Designing a minibinder for a Weissella confusa GNAT family N-acetyltransferase

The target is a GNAT family N-acetyltransferase from Weissella confusa, possibly a single domain of it: MAIQQIDTQLATDFIVNQLNTQQQTLFEVDHLPESTIAFADVTDDAVIGALVLKVFGNTAHISLLAVSSEYRGHGIGHNLVDAAIKTSKSLNLLHITVNTQDYQAPDFYQSFGFSIFGQLADTTFVGTTKYYLQMTL

The starting binder is: MKRIYRGKNARIRVYRKGGKLIIEIKKGNKHPLKILFENKDATEEEIKKLVENLAEAFEIDLEEEEQ

The predicted pose of the binder on its target:
Amino acid sequence: MAIQQIDTQLATDFIVNQLNTQQQTLFEVDHLPESTIAFADVTDDAVIGALVLKVFGNTAHISLLAVSSEYRGHGIGHNLVDAAIKTSKSLNLLHITVNTQDYQAPDFYQSFGFSIFGQLADTTFVGTTKYYLQMTL
Amino acid sequence: MKRIYRGKNARIRVYRKGGKLIIEIKKGNKHPLKILFENKDATEEEIKKLVENLAEAFEIDLEEEEQ
């Protein structure tokens, strides 16, 4: 039996199928426990800010957030995070998480009620710290 | 399916596109918010409940529904 490098999508599909089968068996769920929700602030039919929320089981994770540089400083990021929190509550989720770097604005997330529960030095770059934040909904 | 829920100075539109559920919220003078649910397999009753929960969370009093 030999270890080989294979296509990333082929490996991902196999792994996801095995993990989903295990979860379905252990927890007797009717459907896969993951989904993706995207939020967009739209002006003149153009997206000027967006947030991607990953839902796994009872927990939401803010995986991506960006606002067009032209529209920064207008509260769009705040409104997108607020919408993600409201939507997570509307789905009866229990937790929401986000990760951010020390040079990004961790205080921004803390203003919503997120709390730092972990940190990892020298990630993604040497000399920077990644913060892991959570909020119970 | 396509549905429009209206309230005072607000609306929520619900439709499917490419198998995805899309909920658009417009409240007052704010920019429209588009919410896209990937892989959301829900009945019309479940979607209606989601819309009611979202309306509550966004402080929208829904007054009527259209198709």

None of these binders has been made or tested, so every structure and binding effect here is a prediction.

The reference is the best design so far, initially the starting binder. Its helix residue L54 rests against target T87 and S90, and A57 against target K86. Does L54->N + A57->G give better predicted affinity? No, far poorer, and no reliable bound structure emerges. Asparagine makes a greasy contact polar, while glycine removes a methyl group and tends to loosen helices. Either could be responsible.

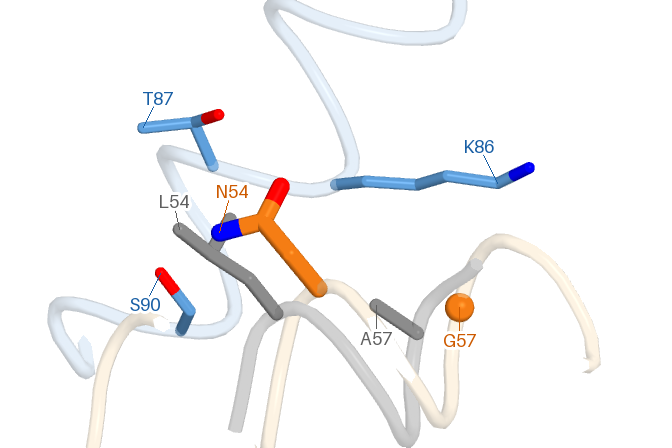
L54->N + A57->G near target K86, T87 and S90, with old side chains gray, new ones orange and target residues blue. These views use one predicted model apiece and draw its polar contacts as dashes; only those that persist from model to model count as bonds in the text.

Binder E38, in a loop just past the fourth strand, touches target T36 and shares a backbone hydrogen bond with it. How would you describe the predicted impact of E38->I? Negative, most likely. I38 keeps both interactions, and binder H31 gains contact with target T43, so the contacts do not explain the loss. This loop may prefer a flexible, polar side chain.

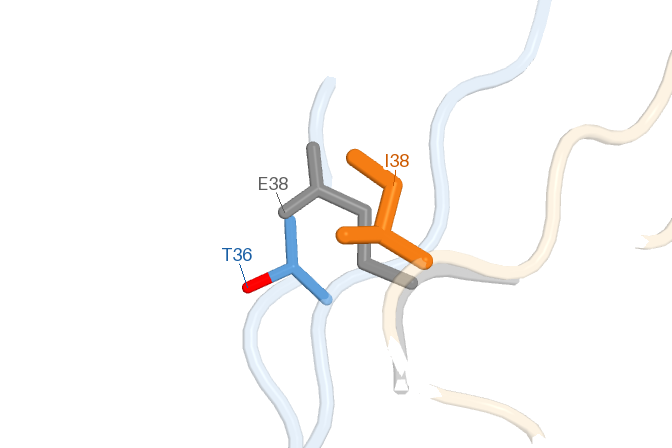
E38->I beside target T36.

Binder I35, on the fourth strand, lies against target F39. In the helix, N53 touches and hydrogen bonds with target S90, and A57 meets target K86. Is I35->V + N53->H + A57->D a predicted improvement or a regression? A large regression, with no dependable placement on the target. Valine may cover F39 less well, histidine may disturb the bonds to S90, and aspartate is a poor helix former, even with a lysine nearby. Their effects cannot be separated.

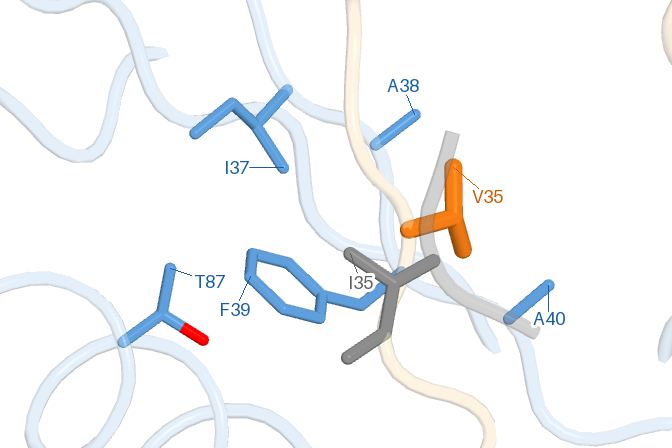
I35->V with target I37, A38, F39, A40 and T87.

Back at binder L54, against target T87 and S90, and A57, against target K86, can you tell whether L54->E + A57->Y improves or worsens predicted binding? It worsens it greatly, leaving the complex uncertain. Glutamate may bury a charge, and tyrosine may need more room than alanine leaves. Both polar replacements of L54 fit a need for a hydrophobic residue, but each comes with a change at 57.

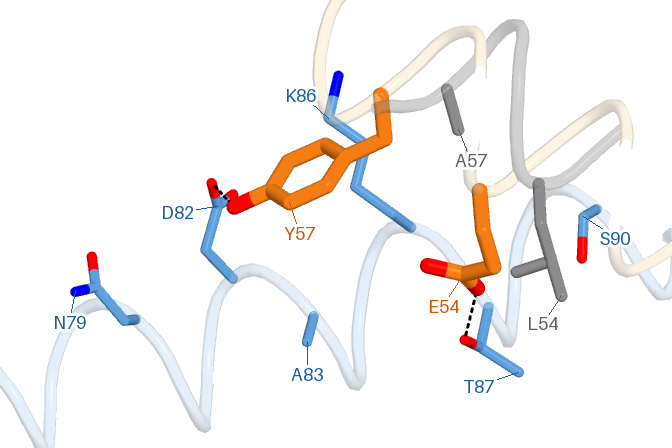
L54->E + A57->Y near target A83, K86, T87 and S90.

Binder F37, on the fourth strand, sits against I37 of a target strand and T87 of a target helix. Is the predicted effect of F37->Y positive, negative or null? Strongly negative: the binder has no convincing bound position. The only addition is a hydroxyl group, which suggests that this site has no room or no hydrogen bond partner for a polar tip.

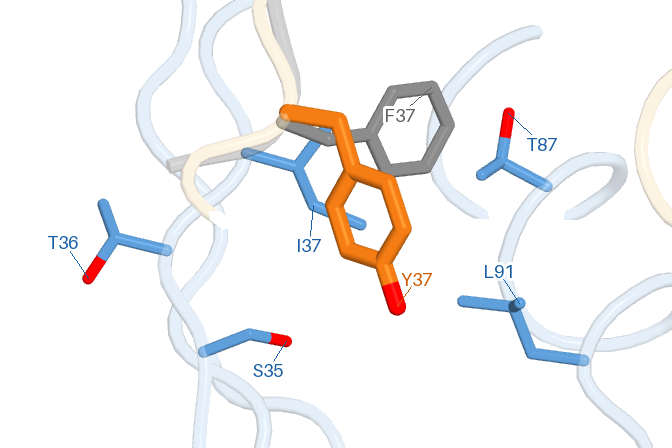
F37->Y among target T36, I37, T87 and L91.

Binder K34 and L36 form backbone hydrogen bonds with target A40 and A38, while F37 contacts target I37 and T87. Does K34->L + L36->P + F37->L give better predicted affinity? No, far poorer, without a trustworthy complex. Proline is a natural suspect, since it lacks the amide hydrogen used in strand pairing. Losing the ring at 37 could also matter, and K34->L cannot be judged separately.

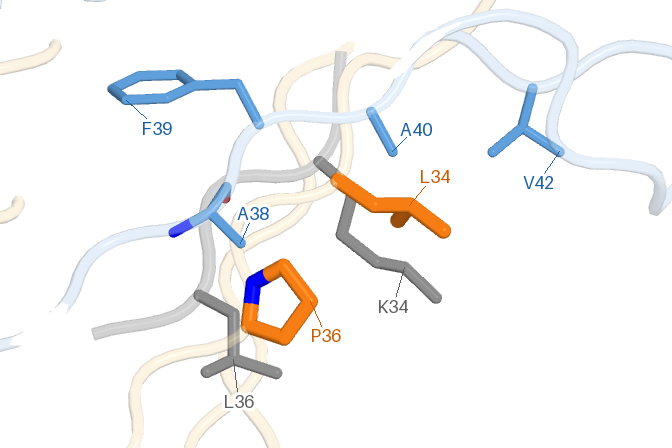
K34->L + L36->P opposite target A38, F39, A40 and V42.

Binder I35 touches target F39, and F58, in the binder helix, touches target A83 and K86. How would you describe the predicted impact of I35->V + F58->Y? Strongly negative, most likely, with the binding arrangement unresolved. Both replacements look conservative, yet removing a carbon or adding a hydroxyl could spoil a snug hydrophobic fit. Neither is tested alone.

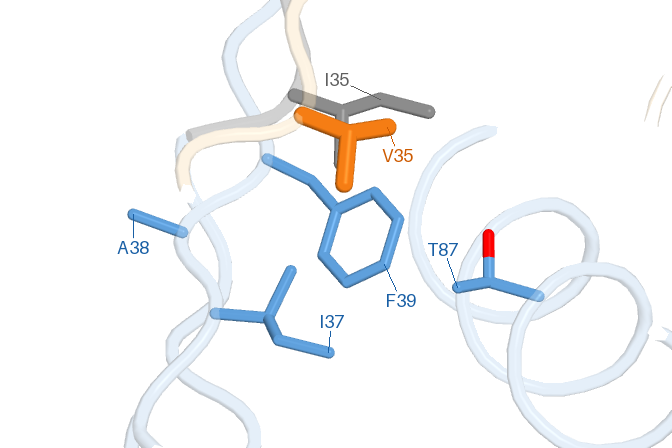
I35->V with target I37, A38, F39 and T87.

Binder P32 makes a backbone hydrogen bond with target V42, and F37 lies against target I37 and T87. Is P32->I + F37->H a predicted improvement or a regression? A large regression, and no credible complex forms in the model. Histidine is smaller and more polar than phenylalanine, so the tyrosine result casts suspicion on position 37. The part played by P32->I is unknown.

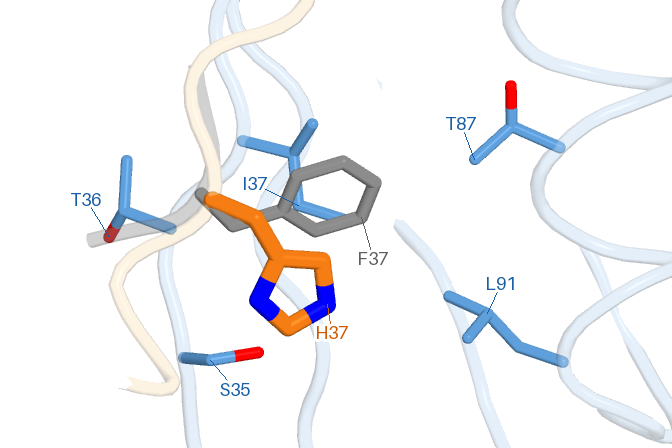
F37->H among target T36, I37, T87 and L91.

Binder L33 nestles against target F39 and A83, F37 against target I37 and T87, and E38 pairs with target T36. Can you tell whether L33->V + F37->Y + E38->A improves or worsens predicted binding? It worsens it sharply, with no well-defined docking. F37->Y does this by itself, so we learn only that the other replacements do not rescue it.

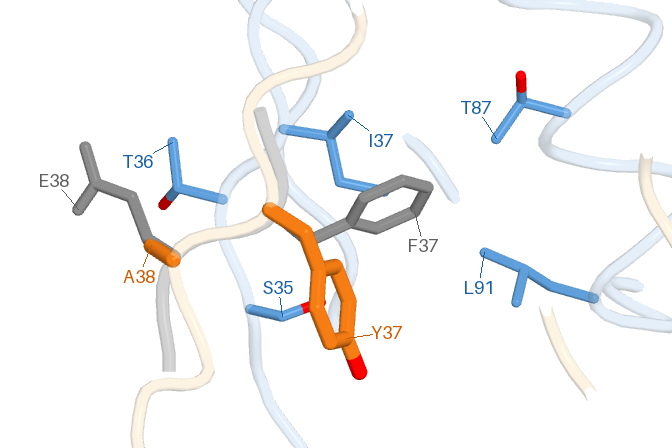
F37->Y + E38->A near target T36, I37, T87 and L91.

In the binder helix, L50 only grazes target S90 and L91, while F58 presses against target A83 and K86. Is the predicted effect of L50->K + F58->L positive, negative or null? Strongly negative, and the binder cannot be reliably placed. Lysine brings charge close to a target leucine, and leucine at 58 offers less surface than the ring. Either may weaken the contact between the helices.

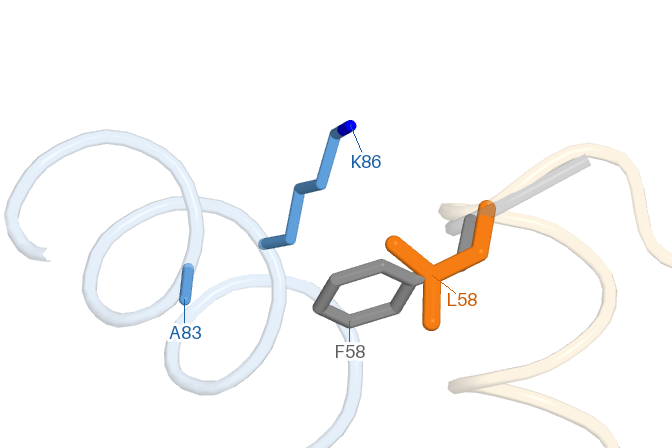
F58->L beside target A83 and K86, with the variant laid onto the earlier design's pose.

Binder L36 and E38 make backbone hydrogen bonds with target A38 and T36 respectively, and E38 also touches T36. Does L36->F + E38->Q give better predicted affinity? No, about equal affinity. Those interactions persist, F36 adds contact with target A38, and binder K34 now meets target V42. Backbone pairing apparently tolerates these side chains, though opposing effects could cancel. The starting binder remains the reference.

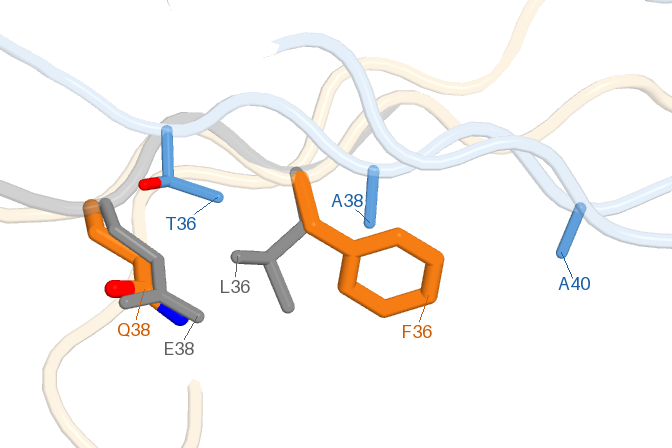
L36->F + E38->Q with target T36, A38 and A40.

Binder K34 pairs through its backbone with target A40. How would you describe the predicted impact of K34->V? Positive, most likely, and this variant becomes the reference. V34 keeps the bond, and binder H31 gains contact with target T43, although that contact also appears in the weaker E38->I variant. A likelier reason is that valine, branched at its beta carbon, favors the extended shape needed for strand pairing.

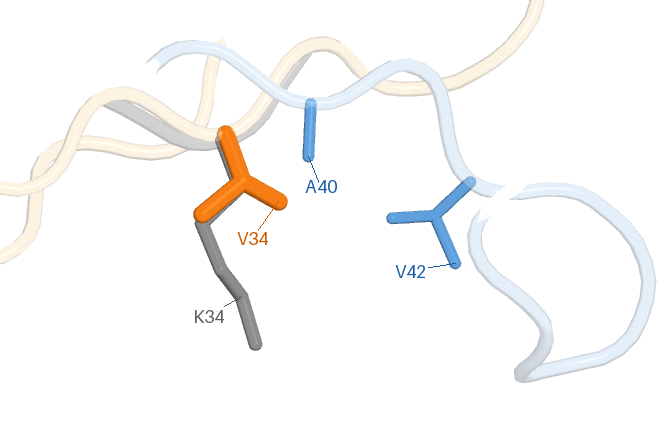
K34->V beside target A40 and V42.

In this reference, binder F37 still contacts target I37 and T87. Is F37->S a predicted improvement or a regression? A large regression, with no believable bound structure. Serine probably leaves the space between the target strand and helix unfilled. Together with the tyrosine result, this suggests that the site needs both bulk and a nonpolar surface.

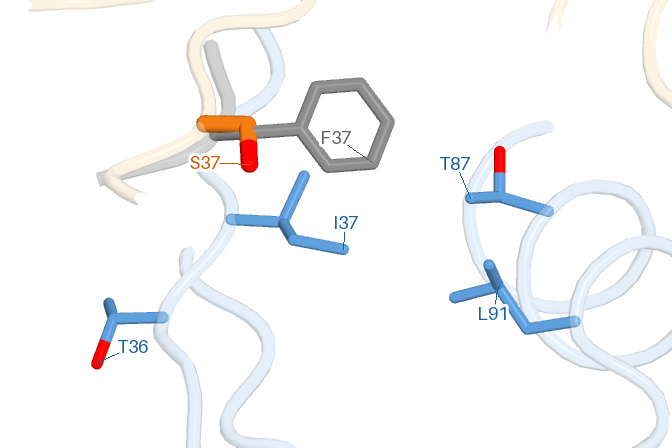
F37->S among target T36, I37, T87 and L91.

Binder E24, on the third strand, has no lasting target contact, while P32 and L36 pair through their backbones with target V42 and A38. Can you tell whether E24->V + P32->T + L36->V improves or worsens predicted binding? It improves it, and all three replacements join V34 in the reference. The backbone bonds remain, and V24 still has no steady target contact. Binder F37 now reaches target L91, and L33 shows renewed contact with target F39. Every new residue is beta-branched, so a steadier binder sheet is a plausible cause, but no single replacement can take the credit.

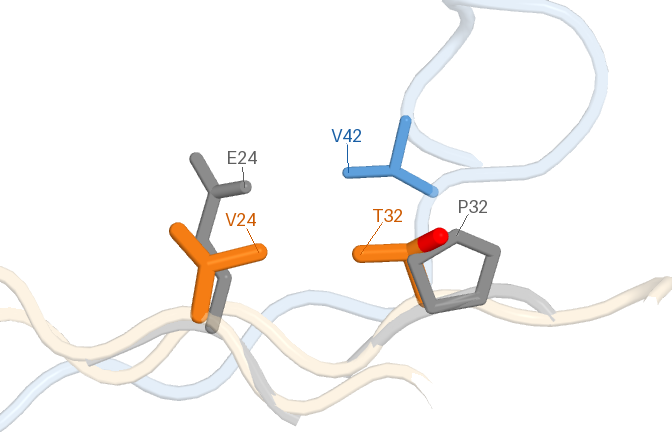
P32->T + E24->V, with target V42 shown.

Binder H31, in the loop before the fourth strand, touches target D41 and hydrogen bonds with D41 and T43. N53 touches and hydrogen bonds with target S90. Is the predicted effect of H31->N + N53->R positive, negative or null? Positive, and both are carried into the reference. N31 keeps the interactions with D41 but loses the bond to T43, while R53 retains those with S90, including a bond to its backbone. The contacts do not explain the gain. Arginine suits a helix better than asparagine does, which may help, but neither replacement is isolated.

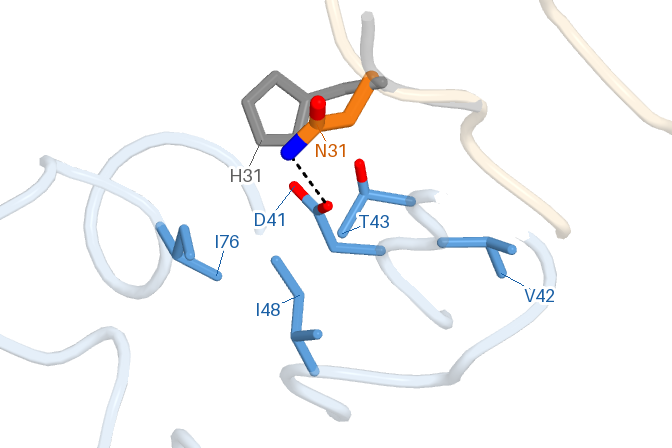
H31->N near target D41, V42 and T43.

Binder K49, in the helix, makes no persistent contact with the target. Does K49->E give better predicted affinity? No, about equal affinity, so the reference keeps K49. E49 has no steady contact either, which probably explains why reversing the charge matters so little.

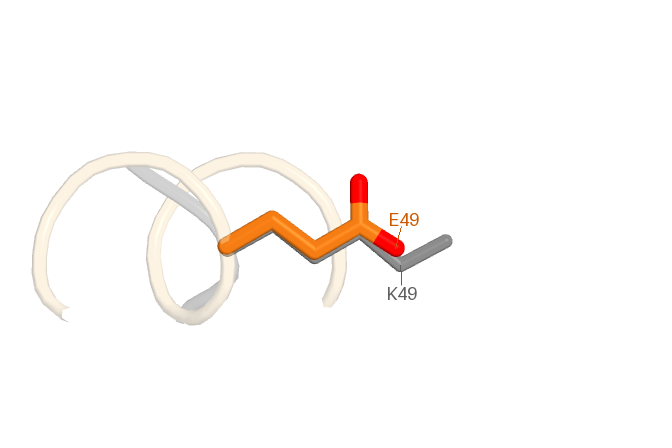
K49->E, with no target residue close enough to be drawn.

The best design overall carries E24->V + H31->N + P32->T + K34->V + L36->V + N53->R. It has a confidently modelled interface and is predicted to bind far better than the starting binder.

Its sequence is: MKRIYRGKNARIRVYRKGGKLIIVIKKGNKNTLVIVFENKDATEEEIKKLVERLAEAFEIDLEEEEQ

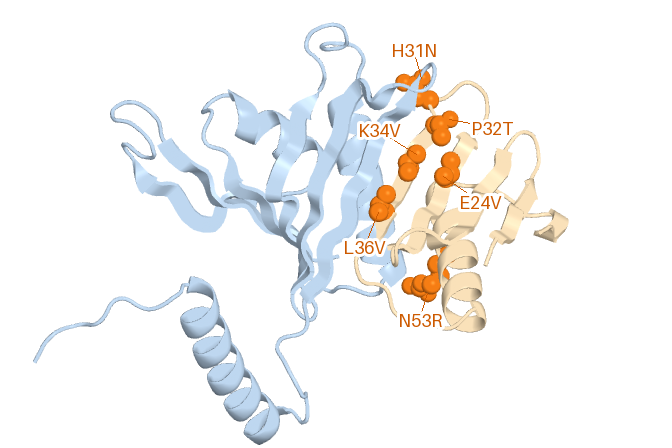
The final complex, with the target pale blue, the binder pale orange and side chains that differ from the start as orange spheres.

The predictions favor a binder that lays a strand along the target's own, with binder positions 32, 34, 36 and 38 making backbone hydrogen bonds to target V42, A40, A38 and T36. Valine helps at 34, and threonine at 32 and valine at 36 help as part of a group with V24. Position 38 does better with glutamate than isoleucine, and proline in the middle of the strand is best avoided.

They also favor keeping the hydrophobic face: binder L33 against target F39 and A83, I35 against F39, and F37 against I37, T87 and L91. The evidence is clearest for F37, where tyrosine and serine each cause a large predicted loss alone. From the binder helix, L50 meets target S90 and L91, L54 meets T87 and S90, the small A57 meets K86, and F58 meets A83 and K86. Every variant that changes the size or polarity of this face fares badly, though apart from position 37 the evidence comes from combined replacements. At the edges, the predictions favor polar side chains, with binder N31 hydrogen bonding to target D41 and R53 to target S90.